# Tuning a nanobody against Piscirickettsia YbeD

The target is YbeD from Piscirickettsia, possibly just one domain of it. The site spans helices, strands and loops, including the C-terminal tail.

Target sequence: MKTDNFKELLEENYTWPAEYPFKFIVPKDQIDLVLALFPEQMVKQTPSKKGNYISISCKKWVQSSEAVLALYEQAAQIQGLISL

Starting nanobody: QVQLVETGGGLVQPGGSLRLSCTASGFSSNTPAMYWVRQAPGKGLEWLSGITLRIGYISYARSVKGRFTISRDNAKNTLYLQMNSLQPDDTAVYFCVKVVADDDGDWFELYWGQGTQVTVSS

A model of the two together, with the target as the first chain:
Amino acid sequence: MKTDNFKELLEENYTWPAEYPFKFIVPKDQIDLVLALFPEQMVKQTPSKKGNYISISCKKWVQSSEAVLALYEQAAQIQGLISL
Amino acid sequence: QVQLVETGGGLVQPGGSLRLSCTASGFSSNTPAMYWVRQAPGKGLEWLSGITLRIGYISYARSVKGRFTISRDNAKNTLYLQMNSLQPDDTAVYFCVKVVADDDGDWFELYWGQGTQVTVSS
Repeated sequence: MKTDNFKELLEENYTWPAEYPFKFIVPKDQIDLVLALFPEQMVKQTPSKKGNYISISCKKWVQSSEAVLALYEQAAQIQGLISL
Repeated sequence: QVQLVETGGGLVQPGGSLRLSCTASGFSSNTPAMYWVRQAPGKGLEWLSGITLRIGYISYARSVKGRFTISRDNAKNTLYLQMNSLQPDDTAVYFCVKVVADDDGDWFELYWGQGTQVTVSS
């Protein structure tokens, strides 16, 4: 995975620990897999216009840029997931 | 009229290469992401690779990592997929997918192209 530029941008824009705004889109039948990435978190869910997809927004307190990247990599394993 | 048009599909021998293009037109809304997705005969959708435009994150499915490369030309409003080392099980219809959202983030939808056929056969 090419993450060098993204990690550099994270370090330029954040001082850790910090609140990072994660946002994903998944098919509605994959929602529980995404919610499992954010246990005990306040998660905003917004259905797509046609209702086949759900947008997930969560501002999560994160200890490092590596923790952000790790969550993106875990999320990318979910079939049909779109990282925003 | 919004439109996504995929081109570059065709017949190729195993080990060969193809470059797919997806040109978007008529979209006036913010796009946070674009993806390539394929559907092999009798199979479900496989999400292959995408670019998250807000953060520049690029992802690849394990099945294509190292062989396929996604890229974008902002000036031409075109997404590309370079496919190398193609094998028969890469045979599928390849779709371009564009996320469209309003400025407030209260609404979104996915738009799909018509697809382009890729056939890998001796």

All structures and binding effects here are computed, not measured. Numbering is sequential along each chain, without an antibody scheme. Mutations are always in the binder, and "the parent" means the best design so far.

## Design 1: I55F and F108A

Ile55 in CDR2 rests against target Phe6 and Tyr72. Phe108 in CDR3 contacts a mostly strand patch on the target (Ile25, Pro47, Ser48, Tyr53, Ile54, Ser55) and shares a backbone hydrogen bond with target Lys49. The variant is predicted to bind less well.

Phe55 shifts to target Phe6, Leu9, Leu10, Asn13 and Tyr14, while Ala108 keeps only Ile25. Uncovering the patch is a plausible cost, though neither mutation is isolated.

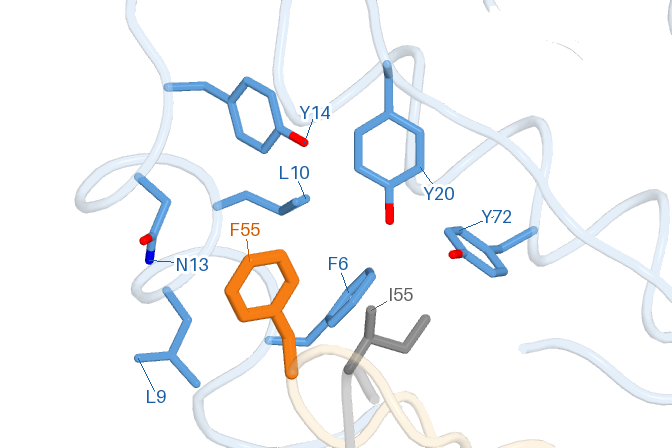
I55F (old side chain gray, new orange), with target residues including Phe6, Tyr14 and Tyr72 in blue. These views use one predicted model apiece and draw its polar contacts as dashes; the discussion ignores those that don't recur across predictions.

## Design 2: Y35L and F108Y

Tyr35 in CDR1 touches target Ile82 and hydrogen-bonds to the Ser83 backbone; binder Phe108 covers the strand patch. Here's what the pair does: it lowers predicted affinity.

Leu35 keeps Ile82 but cannot make that bond. Tyr108 bonds to the backbone of target Tyr53 and Ile54 but loses Pro47 and Lys49. The new bonds apparently do not offset the losses.

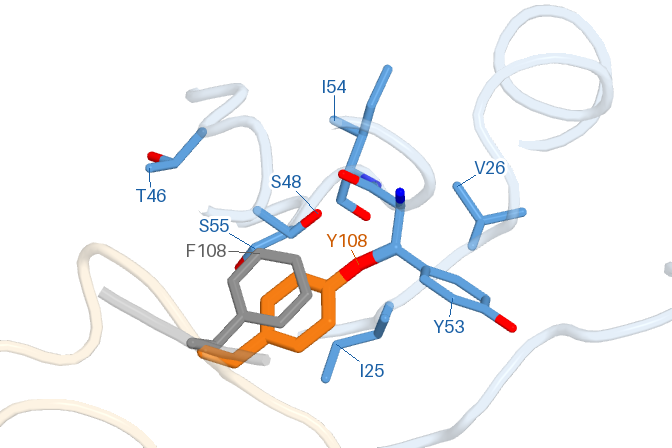
F108Y with target Ile25, Tyr53 and Ile54.

## Design 3: T52I

Thr52 in CDR2 sits against target Ser83 and Leu84, bonding to the Ser83 backbone. T52I gives about the same predicted affinity, so the parent stays.

Ile52 retains the packing without the bond, suggesting that the bond is dispensable or that extra nonpolar surface compensates.

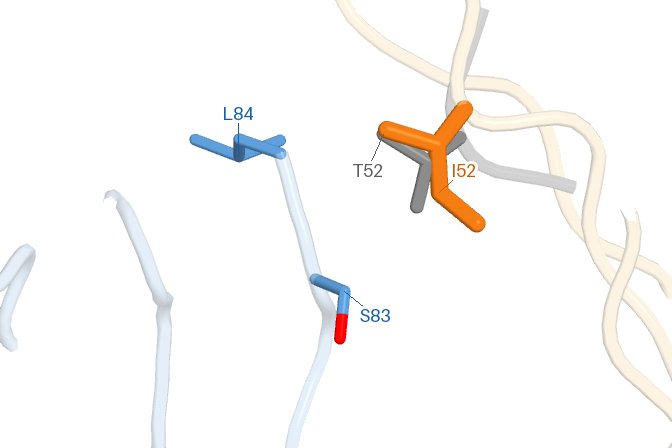
T52I with target Ser83 and Leu84.

## Design 4: I55L and F108T

Ile55 meets the target helices at Phe6 and Tyr72, and binder Phe108 lies on the strand patch. These mutations render the modelled binder less sticky.

No reliable pose emerges, so contacts cannot explain why. Threonine may be too small to replace the ring.

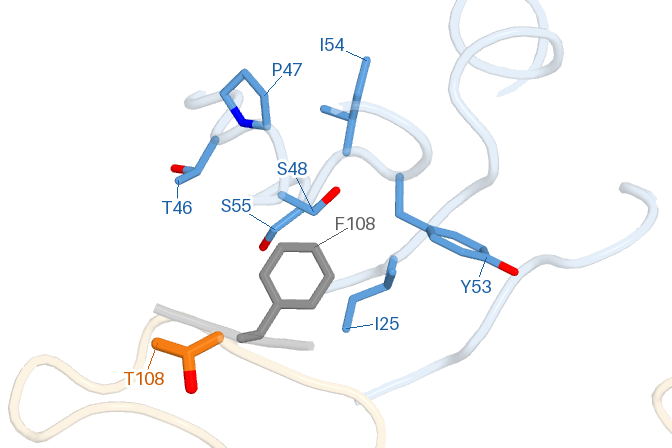
F108T with target Ile25, Pro47 and Tyr53.

## Design 5: Y57N and S59V

In CDR2, Tyr57 contacts target Met1, Phe6, Tyr72 and Ser83 and hydrogen-bonds to Glu73. Binder Ser59 grazes target Ala76. This design is a weaker predicted hit than the parent.

Its placement is uncertain. Losing the broad aromatic surface is a reasonable suspect, but S59V may contribute.

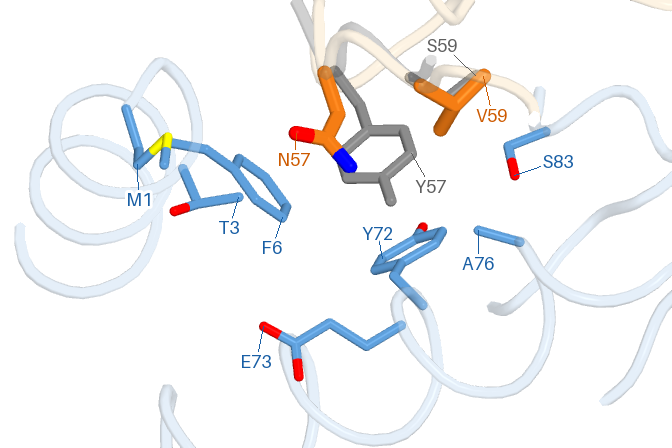
Y57N and S59V with target Phe6, Tyr72, Glu73 and Ala76.

## Design 6: P32A and G56Y

Pro32 in CDR1 leans on target Leu84, while Gly56 in CDR2 has no lasting contact. The variant is expected to bind better and becomes the parent.

Ala32 only brushes Leu84, Tyr56 finds no steady partner, and CDR3 loses its bonds to target Lys49. The contacts do not explain the gain. Replacing proline and glycine may change the shapes these loops prefer.

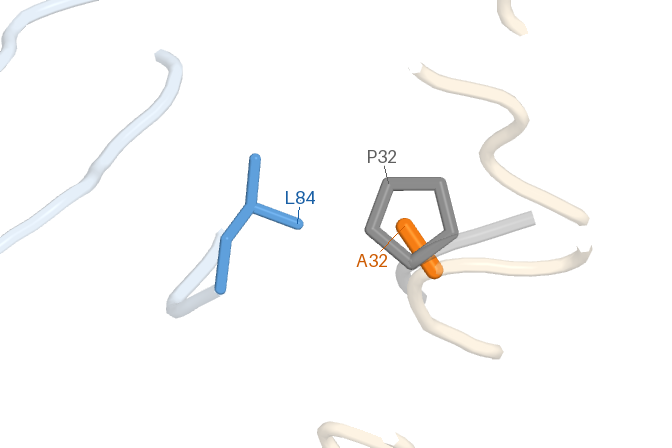
P32A with target Leu84.

## Design 7: R54Y and D106S

Arg54 in CDR2 hydrogen-bonds to the backbone of target Leu84, and Asp106 in CDR3 forms a salt bridge with target Lys44. Together the mutations lower computed affinity.

Tyr54 has no stable contact, and Ser106 just skims target Thr46. Binder Tyr57 also loses a bond to target Glu73. Either charge could matter: arginine suits backbone oxygens, and aspartate complements lysine.

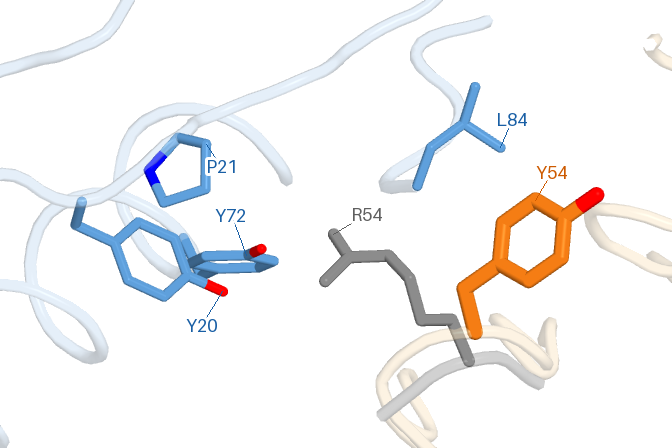
R54Y with target Pro21, Tyr72 and Leu84.

## Design 8: F108V

Phe108 spans the strand patch, including target Ile25, Pro47 and Tyr53. F108V brings a predicted affinity loss.

Val108 reaches only Ile25, and new CDR3 contacts with target Lys23 and Lys49 do not make up for it. This single mutation suggests that hydrophobicity is not enough without the ring's reach.

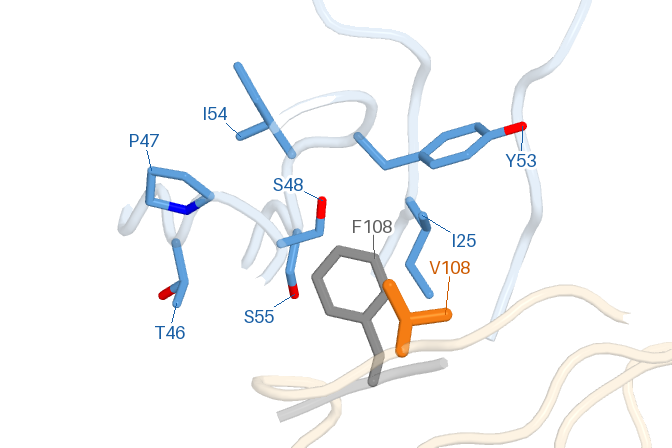
F108V with target Ile25, Pro47 and Tyr53.

## Design 9: R54Q and F108M

Arg54 bonds to the target's terminal Leu84, while binder Phe108 occupies the strand patch. In the model, this pair makes the binder far less sticky.

There is no dependable pose to inspect. Glutamine lacks arginine's charge and methionine lacks a flat ring, so two separate attachments may weaken at once.

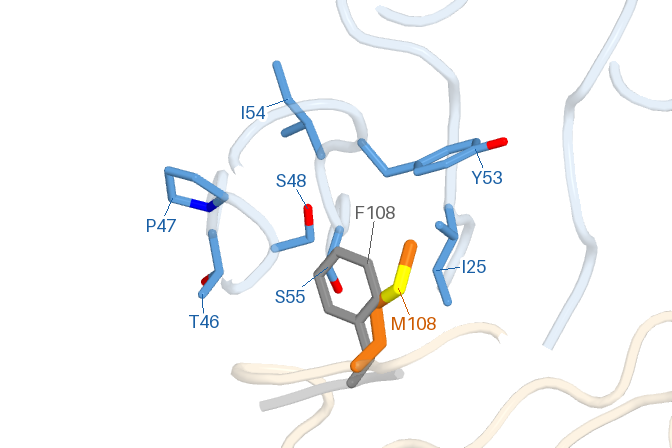
F108M with target Ile25, Tyr53 and Ser55.

## Design 10: L110F

Leu110 in CDR3 touches target Tyr53 and Ile82. With L110F, the binder is a stronger predicted hit and becomes the parent.

Phe110 keeps both partners and adds target Ile25. Nearby contacts shift too, including loss of binder Thr52's bond to target Ser83. The larger ring probably fills the hydrophobic space between strands and tail more completely.

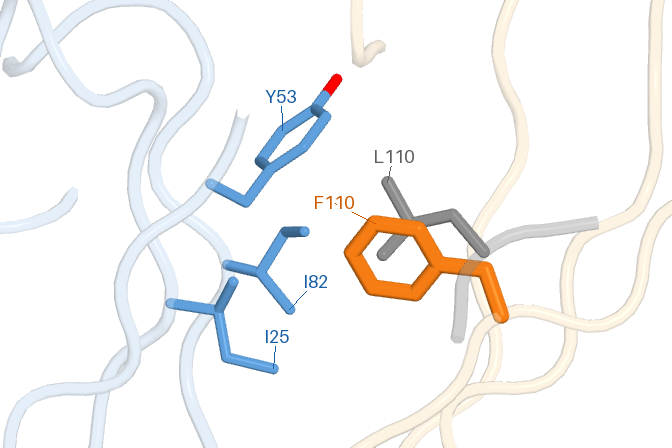
L110F with target Ile25, Tyr53 and Ile82.

## Design 11: I55N and Y57W

Ile55 contacts target Phe6 and Tyr72. Binder Tyr57 now touches target Phe6, Leu69, Tyr72, Glu73 and Ser83, bonding to Glu73 and the Tyr72 backbone. The variant is predicted to bind better, and both mutations carry forward.

Asn55 keeps Phe6 and hydrogen-bonds to target Tyr20 and Tyr72. Trp57 gives up tyrosine's bonds but lies against target Thr3, Phe6, Tyr72 and Glu73. An amide plausibly suits the tyrosine hydroxyls, and an indole the helical surface, though the credit cannot be divided.

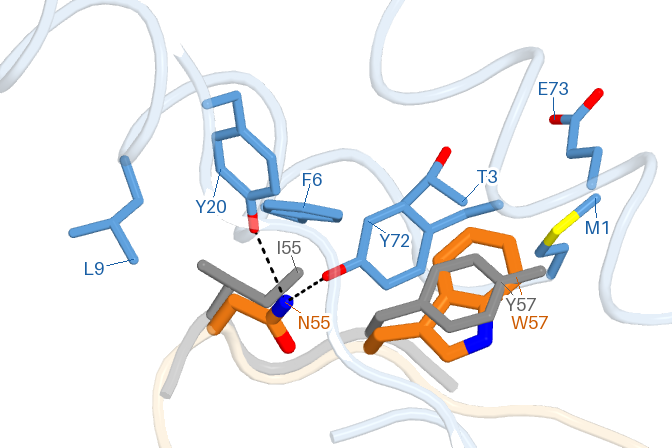
I55N and Y57W with target Phe6, Tyr20, Tyr72 and Glu73.

## Design 12: V99A and F110Y

In CDR3, Val99 lightly touches target Ile25, Ile82 and Leu84, and Phe110 nestles against target Ile25, Tyr53 and Ile82. The result is a large predicted affinity loss.

No trustworthy pose remains. Burying a hydroxyl among hydrophobic groups could be costly, as could removing valine's support for the loop.

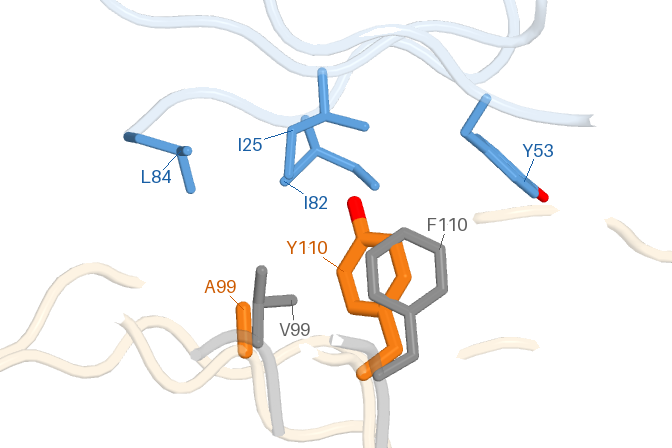
V99A and F110Y laid onto the earlier design's pose, with target Ile25, Tyr53, Ile82 and Leu84.

## Design 13: W57Y and F108H

Trp57 covers the target helices around Phe6 and Tyr72, and binder Phe108 covers the strand patch. Here's the modelled effect: affinity drops sharply.

Tyr57 regains its bond to target Glu73 but loses Thr3. His108 bonds to target Ser55 and packs against only Ile25 and Ser48. Framework Trp47 also loses target Tyr53 and Gly80. Histidine may be too polar here, although the reversion could also cost.

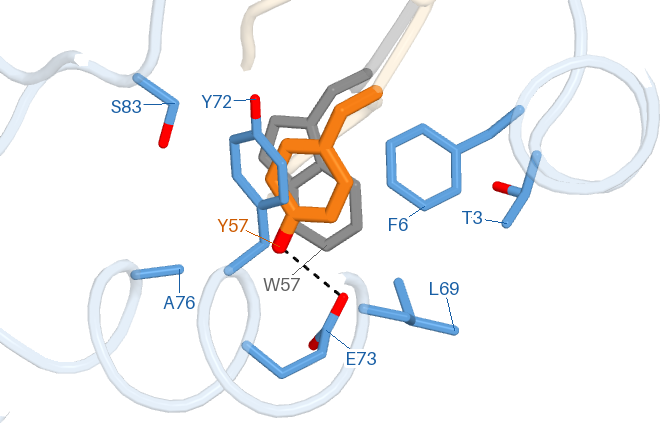
W57Y with target Thr3, Phe6, Tyr72 and Glu73.

## Design 14: Y35F and D103E

Tyr35 holds the target tail at Ile82 and Ser83, and Asp103 in CDR3 makes a backbone hydrogen bond to target Lys23. The mutations are predicted to leave the binder far less sticky.

The pose is too uncertain to show why. Phenylalanine lacks the hydroxyl that bonds to Ser83, while the longer glutamate might disturb CDR3.

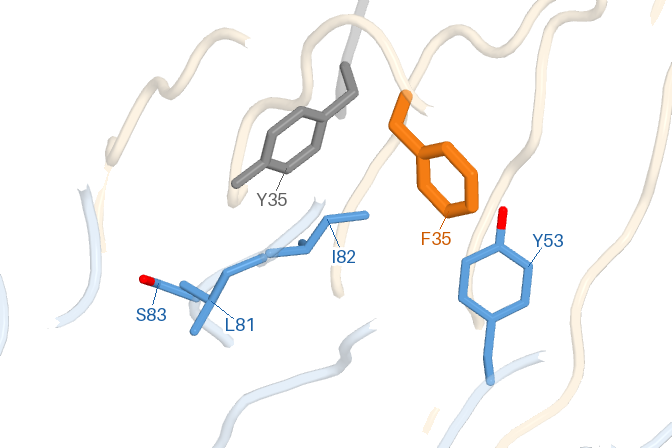
Y35F with target Tyr53, Ile82 and Ser83.

## Design 15: W57N

Trp57 rests on target Thr3, Phe6, Tyr72 and Glu73. With W57N, the binder is a far weaker predicted hit than the parent.

Asn57 retains only Phe6 and Tyr72. With nothing else mutated, this is the clearest sign that the position benefits from a broad side chain spanning both helices.

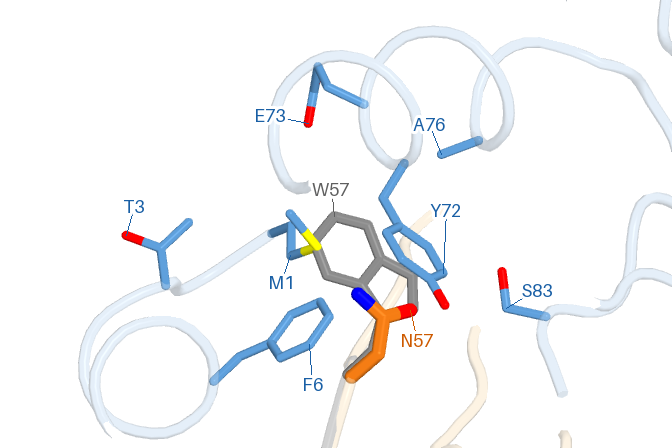
W57N with target Thr3, Phe6, Tyr72 and Glu73.

## Design 16: W57V and I58Q

Trp57 bridges those helices, while its CDR2 neighbor Ile58 grazes target Lys2. The variant is expected to bind far less well.

Val57 keeps just target Phe6 and Tyr72, and Gln58 has no steady partner. Binder Thr52 and Arg54 lose bonds to target Ser83 and Tyr72, respectively. The resemblance to W57N suggests lost coverage, though I58Q is not tested alone.

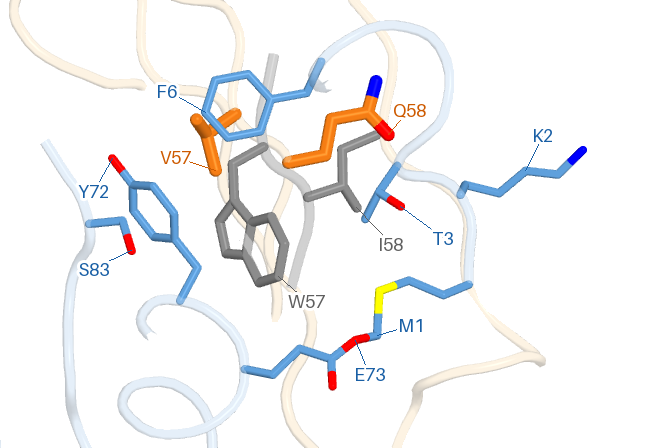
W57V and I58Q with target Lys2, Phe6 and Tyr72.

## The resulting binder

Design 11 is the best overall, carrying P32A, I55N, G56Y, Y57W and L110F. It is predicted to bind far better than the start, with a confidently modelled interface.

Final sequence: QVQLVETGGGLVQPGGSLRLSCTASGFSSNTAAMYWVRQAPGKGLEWLSGITLRNYWISYARSVKGRFTISRDNAKNTLYLQMNSLQPDDTAVYFCVKVVADDDGDWFEFYWGQGTQVTVSS

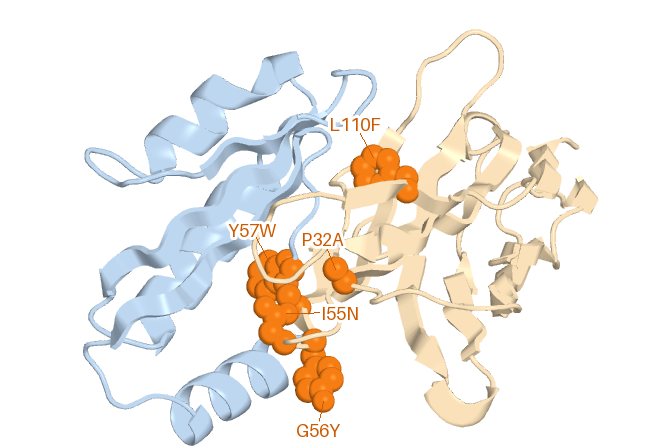
The final complex, with target pale blue, binder pale orange, and side chains that differ from the start as orange spheres.

## What this target wants

The predictions favor aromatic coverage of three areas: binder Trp57 across the helices, Phe108 on the strand patch, and Phe110 between strands and tail. Single mutations support each choice.

Around these, they favor binder Tyr35 and Arg54 bonding to the tail backbone, Asn55 bonding to target tyrosines, and Asp106 pairing with target Lys44. That evidence comes from paired mutations, so it is less specific. Binder Ala32 and Tyr56 are best kept together, with Tyr56 touching target Asn5 in the final model. Position 52 tolerates isoleucine, at least in the starting design.

The predictions argue against small side chains at 57 or 108 and call for caution with conservative swaps: designs containing Y35F, F108Y or F110Y all fare worse, each alongside another mutation.